Engineer: The target is a bacteriocin immunity protein from Schleiferilactobacillus: MSKPSITEQTQALFSDMYTILGPEFPKIRGFLLQAYKDLDRNAPQVIIARLTNTIYQESLGKRPAYPQQFEDDLAALGRLMTSNGYGYVLGYDWRNRYY

The starting antibody Fv, numbered sequentially along each chain, is: VH: EVQLVESGGGLIQPGGSLRLSCAASGLTISKSGMSWVRQAPGKGLEWVSVINSGGSTYYADSVKGRFTISRDNSKNTLYLQMNSLRAEDTAVYYCARLRSSGQSWGQGTLVTVSS VL: DIQMTQSPSSLSASVGDRVTITCQASQDIVKFLNWYQQKPGKAPKLLIYDSSKLKTGVPSRFSGSGSGTDFTFTISSLQPEDIATYYCQQLFIYTLTFGQGTRLEIK

Structure prediction before any mutation:
């Protein structure tokens, strides 16, 4: 039985989210690509929070109709954070985002 | 459990038309990118087309202008309309969901384009 | 479009050998690359996603590495059931192109 690291699990989720989205979501795809690259040199909990804050900000008002698999992966990122004791990081510093 | 079942393959003469179907269960086609991939006998895999969740479509250069990917969300079915068929279109055609970690492939349906 | 070039096109090896297949992308695809195994008459089977991540249930003798344009797929100790054709595929852009394939045979 293999148990991937938080970073490895995050990479898999970001990659899946990136490939699920089509060109109709160019901003979110761009943020995902940058977040994926940032995982090489940064703690995953910081990058997850940055990405999720960014998606939250892009979804203010009317939430776009994201694919269900994207929403499932986004929820999985939240669970990855909470199950590793990083739930307090999510949504805490709105300035931690991509723009 | 995800199942993808292709149908509509057969023998057709050059210049003819054929429509392939892919009936899906265990996933909702309208909420995922869906692709057609083909494989000529004895040859490698060739990606043919994708329709993404937003309905935008993309094609390989080899089929652009002749093939049209579409879906019927009420029937949860993916289609490939193939027009102006050529001998080099002879292949097994697979429908697939080509996610990086959550893939599904059909069994394939054979299209033979021959005089 | 992004061209994916595999090397070699075919390969013969003995049971127990280490087998290496390479894939080169015509442009930077980060790590958005899959490796597939295909046996005659069957649909392709995903082995490795995101360049290096092993799909659940795939034997640990299979591995992948690389980023950018140069990628490597390795079988650490070839088994008889590994006879197949292997494909890489880029998932960086929507034209989800495959490499031309590598046919692997036992000597």
């Amino acid at each position: 039985m293999s148990k991937p690291s938080i970073t490895e699990q995050t990479q898999a989720l970001f990659s899946d989210m990136y490939t699920i989205l089509g060109p109709e979501f160019p901003k979110i795809r761009g943020f995902l690509l940058q977040a994926y690259k940032d995982l090489d040199r940064n703690a995953p909990q910081v990058i997850i929070a940055r990405l999720t804050n960014t998606i939250y900000q892009e979804s203010l008002g009317k939430r776009p109709a994201y694919p269900q698999q994207f929403e499932d992966d986004l929820a999985a990122l939240g669970r990855l954070m909470t199950s590793n004791g990083y739930g307090y990081v999510l949504g805490y510093d709105w300035r931690n985002r991509y723009y | 459990e995800v199942q993808l079942v292709e149908s509509g393959g057969g023998l057709i003469q050059p210049g003819g038309s054929l429509r392939l179907s892919c009936a899906a269960s265990g996933l909702t086609i309208s909420k995922s990118g869906m692709s057609w991939v083909r494989q000529a006998p004895g040859k490698g895999l060739e990606w043919v087309s994708v329709i993404n969740s937003g309905g935008s479509t993309y094609y390989a250069d080899s089929v652009k202008g002749r093939f049209t990917i579409s879906r019927d969300n009420s029937k949860n079915t993916l289609y490939l309309q193939m027009n102006s068929l050529r001998a080099e279109d002879t292949a097994v055609y697979y429908c697939a969901r080509l996610r990086s970690s959550g893939q599904s492939w059909g069994q394939g349906t054979l299209v033979t384009v021959s005089s | 479009d992004i061209q994916m070039t595999q090397s070699p096109s075919s390969l013969s090896a003995s049971v127990g050998d280490r087998v290496t297949i390479t894939c080169q992308a015509s442009q930077d695809i980060v790590k958005f690359l899959n490796w597939y195994q295909q046996k005659p008459g069957k649909a392709p089977k995903l082995l490795i996603y995101d360049s290096s991540k092993l799909k659940t249930g795939v034997p640990s003798r299979f591995s992948g590495s690389g980023s950018g344009t140069d990628f490597t797929f390795t079988i650490s100790s070839l088994q008889p059931e590994d006879i197949a054709t292997y494909y890489c595929q880029q998932l960086f852009i929507y034209t989800l192109t495959f490499g031309q394939g590598t046919r692997l045979e036992i000597k």

Analyst: All structures and binding outcomes here are computed, with nothing measured experimentally.

Engineer: Round one puts aspartate in place of heavy Asn52, glutamine in place of heavy Tyr58 and alanine in place of light Val30. What happens?

Analyst: The modelled interface deteriorates sharply, leaving no reliable pose. The original residues hydrogen-bond to target Glu24 and touch target Pro23 and Tyr36, respectively. Aspartate may repel Glu24, but the three mutations cannot be separated.

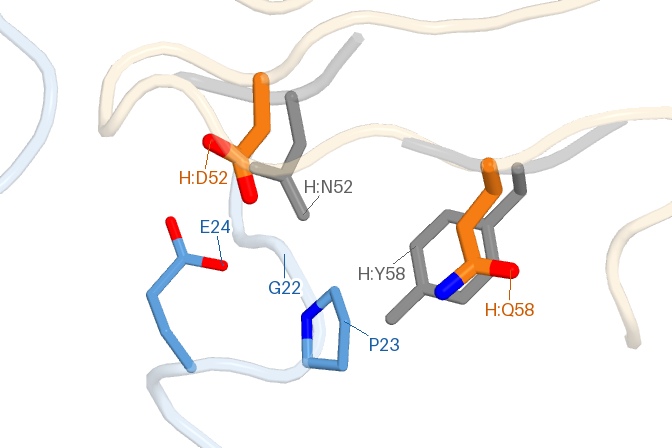
Heavy Asp52 and Gln58 overlaid near target Pro23 and Glu24, with old side chains gray, new ones orange and the target blue. Each close-up shows one of several predicted models, with close polar atoms joined by dashes; the text goes by what most predictions agree on, which may be fewer bonds.

Engineer: What about valine in place of both heavy Ser56 and light Phe92?

Analyst: That ranks far lower, with no dependable placement. Ser56 only grazes target Glu24, whereas Phe92, in CDR-L3, rests against target Tyr18 and Leu33. Valine may be too short to cover that hydrophobic patch.

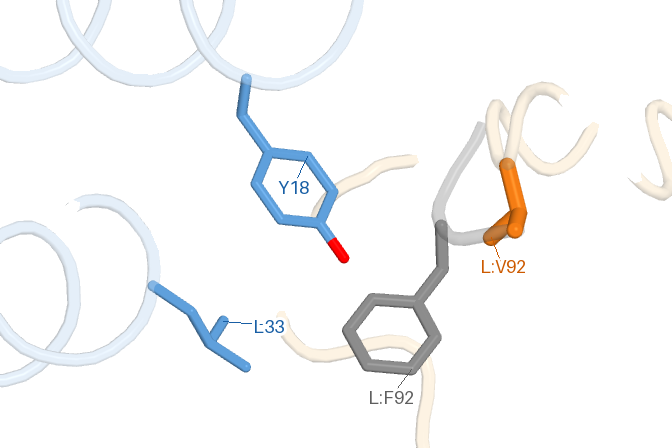
Light Val92 overlaid beside target Tyr18 and Leu33.

Engineer: And aspartate in place of heavy Arg97, with tyrosine in place of light Phe92?

Analyst: It is a much poorer predicted binder, and its pose is uncertain. Arg97 hardly reaches target Gln69 and tyrosine retains the aromatic ring, so contacts offer little explanation.

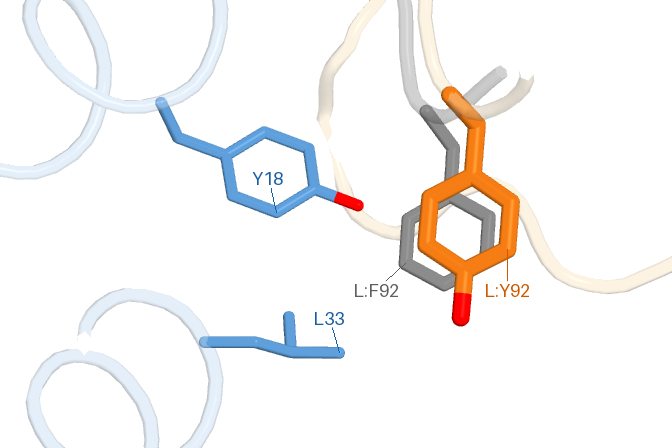
Light Tyr92 with target Tyr18 and Leu33.

Engineer: Next comes glutamate in place of light Tyr94.

Analyst: The modelled interface improves, making this the running best. Tyrosine lies against the target's Gly22 and Pro23 and hydrogen-bonds to its Arg29. Glutamate keeps the Pro23 contact and forms a salt bridge with Arg29, a charge pairing that probably explains the gain.

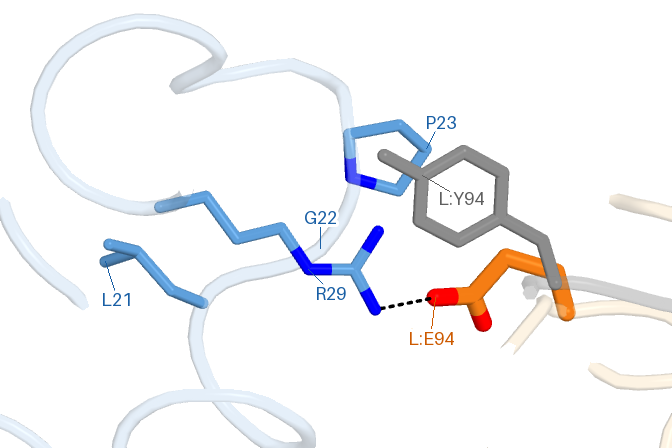
Light Glu94 near target Gly22, Pro23 and Arg29.

Engineer: On that design, how do asparagine in place of heavy Lys31 and arginine in place of heavy Ser100 fare?

Analyst: They rank about level, so neither is kept. Asn31 touches target Gln69 as well as Gln68. Ser100 hydrogen-bonds to target Ser15, while arginine bonds to that residue's backbone and to target Thr19. A bond from heavy Ser101 to target Asp16 disappears, perhaps offsetting the additions.

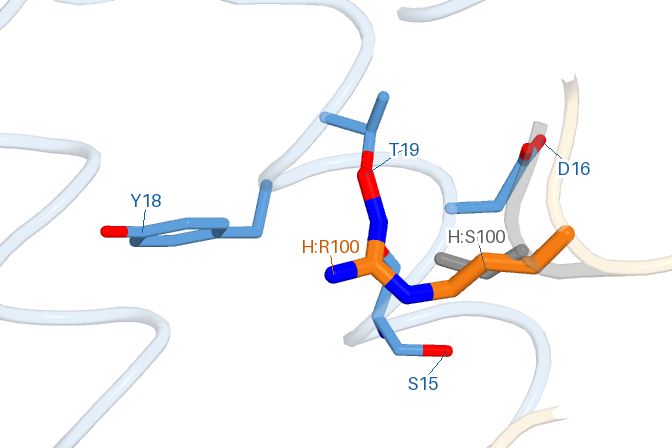
Heavy Arg100 with target Ser15, Asp16 and Thr19.

Engineer: Suppose we put asparagine in place of heavy Ser100, and aspartate in place of both light Val30 and light Glu94.

Analyst: The combination is computed to be strongly unfavorable, with no trustworthy pose. The shorter acid at 94 may struggle to reach target Arg29, and Asp30 puts charge where valine meets target Tyr36. Asn100 could also contribute.

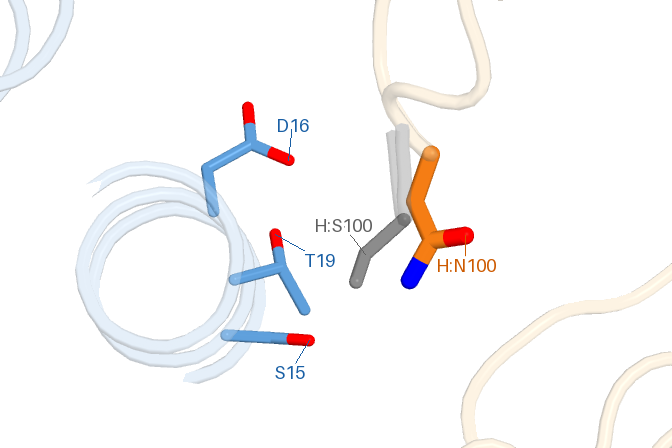
Heavy Asn100 overlaid near target Ser15, Asp16 and Thr19.

Engineer: What does methionine in place of light Phe32 do?

Analyst: It ranks lower. This CDR-L1 ring contacts target Ser15, Tyr18, Leu33 and Tyr36, and methionine retains only Tyr18, despite new heavy-chain hydrogen bonds elsewhere. A broad, flat ring seems to suit these helical surfaces better than a flexible chain.

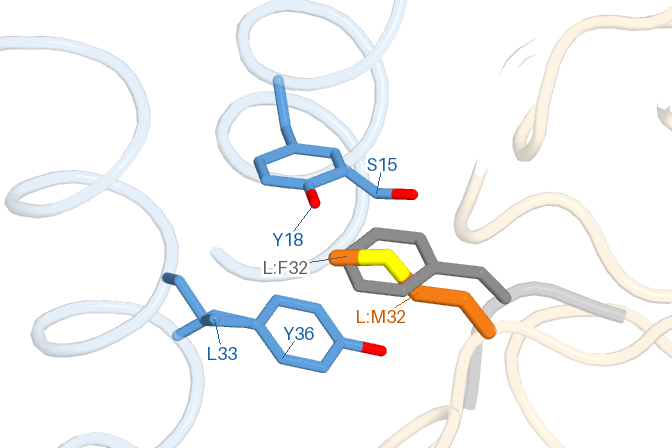
Light Met32 among target Ser15, Tyr18, Leu33 and Tyr36.

Engineer: Now leucine in place of heavy Tyr58, with valine in place of both heavy Arg99 and heavy Ser100?

Analyst: Predicted binding is far poorer, and no convincing complex emerges. Valines cannot reproduce Arg99's salt bridges to target Asp16 and Asp73, or Ser100's side-chain hydrogen bond. The lost charge is a plausible cause, though Tyr58's contact with target Pro23 is also at stake.

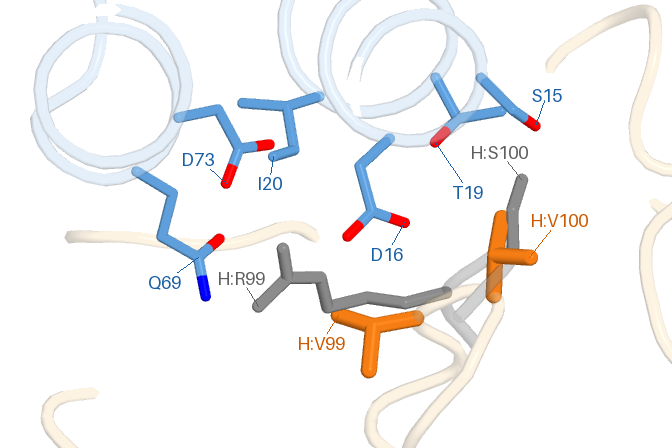
Heavy Val99 and Val100 overlaid near target Ser15, Asp16 and Asp73.

Engineer: How about tyrosine in place of light Phe92 by itself?

Analyst: The ranking is essentially unchanged, and Phe92 stays. Either residue packs against target Tyr18 and Leu33 and makes a backbone hydrogen bond to Tyr18. That points to heavy Asp97 as round three's problem, although light 94 has since changed.

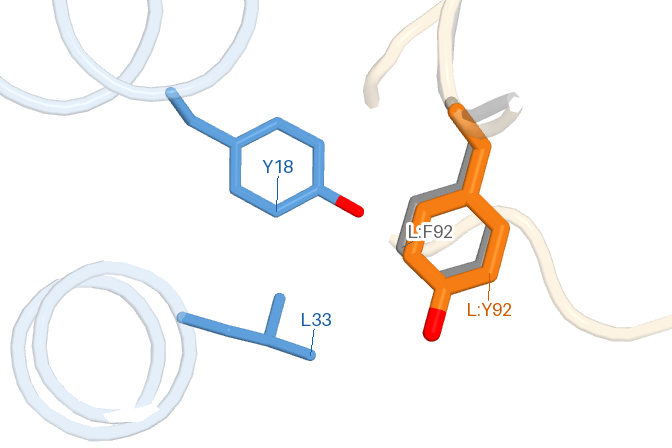
Light Tyr92 beside target Tyr18 and Leu33.

Engineer: Take glutamate in place of heavy Gly54 and isoleucine in place of heavy Tyr58.

Analyst: The pair ranks much lower and has no settled pose. Gly54, in CDR-H2, just brushes target Glu24, so glutamate might bring like charges together or strain the turn. Isoleucine also removes the ring lying against target Pro23.

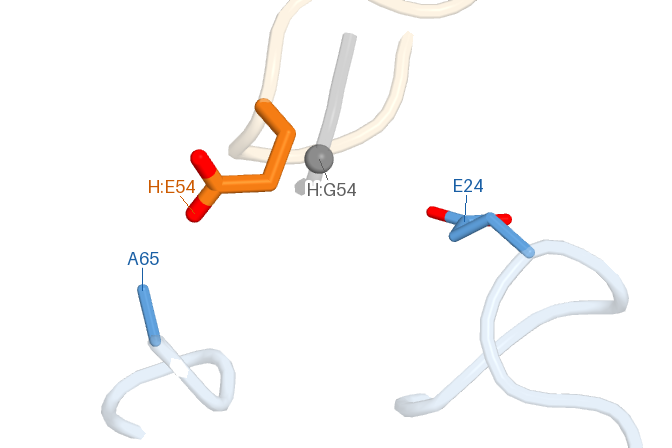
Heavy Glu54 overlaid near target Glu24 and Ala65.

Engineer: And methionine in place of light Glu94?

Analyst: This is computed to be highly unfavorable, and the placement becomes unreliable. Methionine can make neither glutamate's salt bridge nor tyrosine's hydrogen bond, suggesting that target Arg29 needs a polar partner.

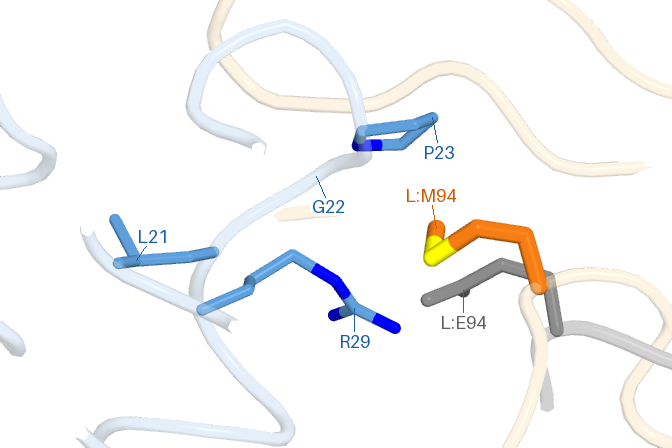
Light Met94 near target Pro23 and Arg29.

Engineer: What follows from isoleucine in place of heavy Tyr58 and glycine in place of heavy Ser100?

Analyst: The modelled interface improves greatly, and both enter the running best. Isoleucine preserves the contact with target Pro23. Glycine trades serine's bond to target Ser15 for a backbone bond to target Thr19, while heavy Gly54 and Ser56 gain bonds to target Glu24. Removing a side chain may let CDR-H3 settle closer, but neither mutation can claim sole credit. Glu54 now looks the likelier culprit in round ten.

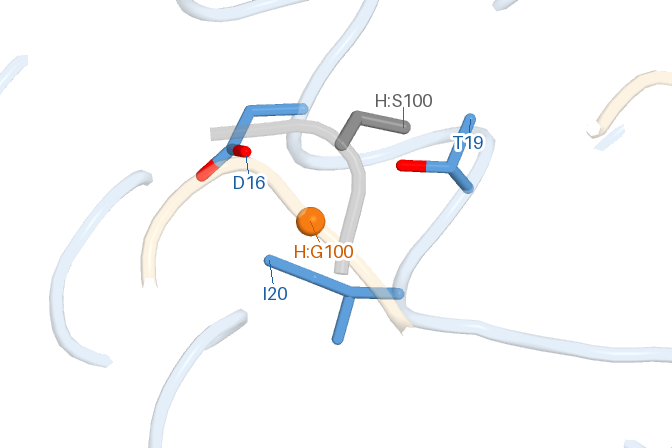
Heavy Gly100 with target Asp16, Thr19 and Ile20.

Engineer: What if we go back to tyrosine in place of light Glu94?

Analyst: It ranks far lower, without a credible pose. Reverting removes the salt bridge to target Arg29. Tyrosine does sit there in the starting complex, so its effect apparently depends on the other residues.

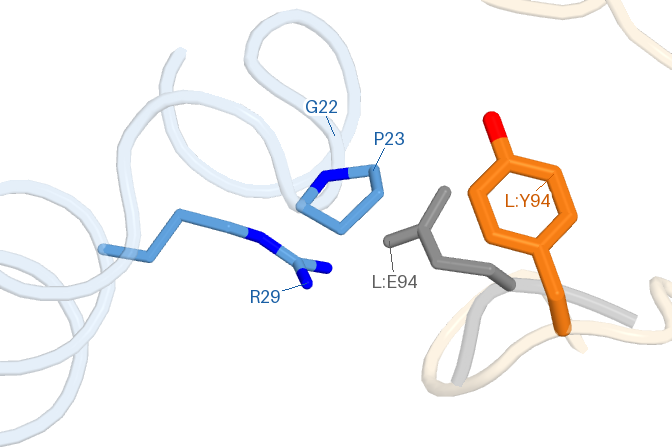
Light Tyr94 overlaid beside target Gly22, Pro23 and Arg29.

Engineer: Consider isoleucine in place of heavy Gly55 and threonine in place of light Asp50.

Analyst: The result is a much poorer predicted binder. Position 55 loses its backbone bond to target Glu24, and neighboring heavy Ser56 lets go too, perhaps because a branched side chain distorts the turn. Threonine keeps Asp50's bond to target Ser15 but loses target Tyr36. Either loss could matter.

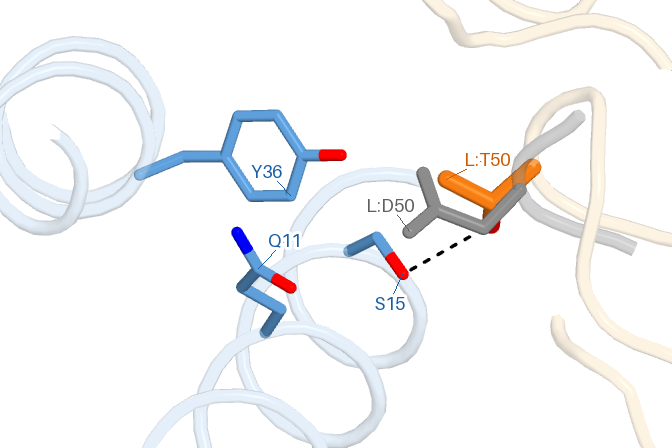
Light Thr50 near target Gln11, Ser15 and Tyr36.

Engineer: How does phenylalanine in place of light Leu91 turn out?

Analyst: The modelled interface deteriorates badly. Leucine nestles against target Thr19, whereas with phenylalanine the antibody docks differently and this residue's backbone bonds to target Tyr36. The ring is probably too bulky for the original arrangement.

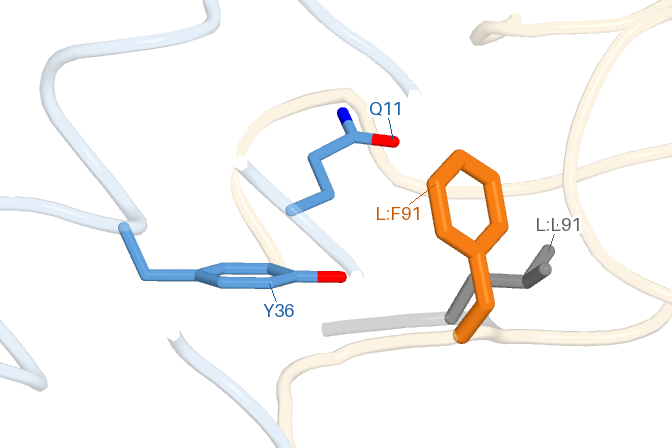
Light Phe91 with target Gln11 and Tyr36.

Engineer: Then valine in place of heavy Gly33, tyrosine in place of heavy Asn52 and threonine in place of light Leu91?

Analyst: Together they are computed to be favorable and join the running best. Valine reaches target Ile20, where glycine had no stable contact. Tyrosine spreads across target Gly22, Pro23 and Glu24, while asparagine touched only Glu24. Threonine gives up target Thr19, which heavy Leu98 now covers. The added packing may outweigh lost contacts with target Pro67 and Gln68, though individual contributions are unresolved.

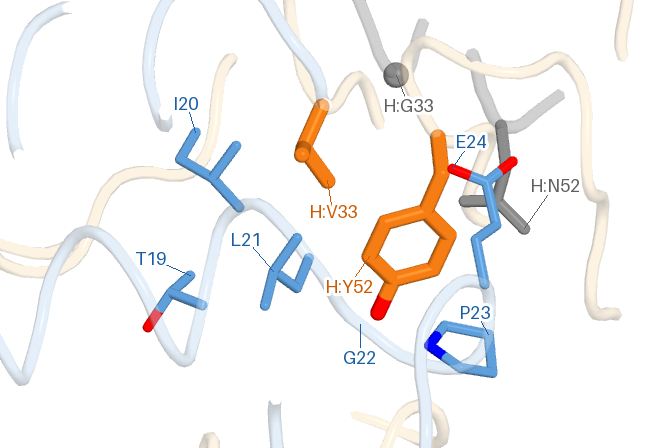
Heavy Tyr52 and Val33 along target Ile20, Gly22, Pro23 and Glu24.

Engineer: What about phenylalanine in place of heavy Tyr52 and tyrosine in place of light Val30?

Analyst: That ranks much lower. The pose shifts, position 52 leaves the target's loop, and position 30 loses target Tyr36 and Lys37. Heavy Arg99's salt bridge to target Asp16 also breaks. Crowding at 30 or the missing hydroxyl at 52 could be responsible.

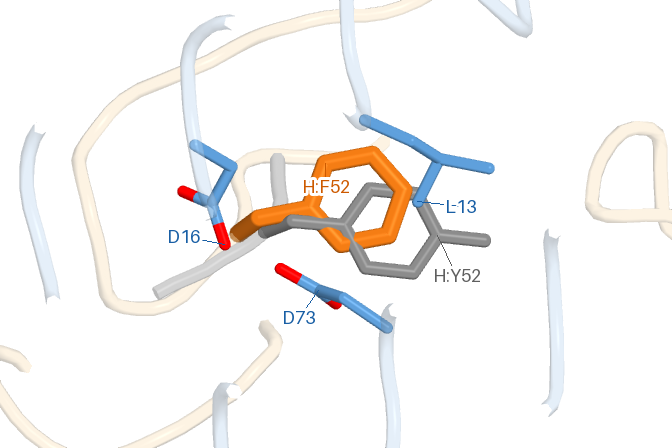
Heavy Phe52 shown with target Leu13, Asp16 and Asp73.

Engineer: Which design comes out on top, and what does this target want?

Analyst: The round sixteen design ranks far above the start, with a confidently predicted interface. It carries heavy Val33, Tyr52, Ile58 and Gly100, plus light Thr91 and Glu94: VH: EVQLVESGGGLIQPGGSLRLSCAASGLTISKSVMSWVRQAPGKGLEWVSVIYSGGSTIYADSVKGRFTISRDNSKNTLYLQMNSLRAEDTAVYYCARLRGSGQSWGQGTLVTVSS VL: DIQMTQSPSSLSASVGDRVTITCQASQDIVKFLNWYQQKPGKAPKLLIYDSSKLKTGVPSRFSGSGSGTDFTFTISSLQPEDIATYYCQQTFIETLTFGQGTRLEIK

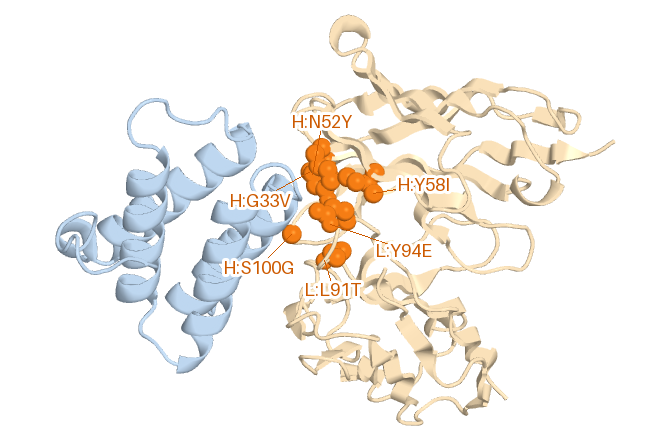
The final complex, with the target pale blue, the binder pale orange and side chains that differ from the start as orange spheres.

Analyst: The predictions favor aromatic rings at light 32 and 92 against the target's Tyr18 and Leu33, and glutamate at light 94 opposite its Arg29. With less direct evidence, they favor heavy Arg99 facing target Asp16, light Asp50 by target Ser15, and compact light Val30 against target Tyr36. Heavy Val33 and Tyr52 supply packing from target Ile20 to Glu24, while heavy Gly54, Gly55 and Ser56 bond to Glu24 and heavy Gly100 offers its backbone to Asp16.

The predictions argue against removing those rings, neutralizing light 94 or enlarging light 91. More tentatively, they discourage acidic or bulky replacements for the heavy-chain glycines beside target Glu24.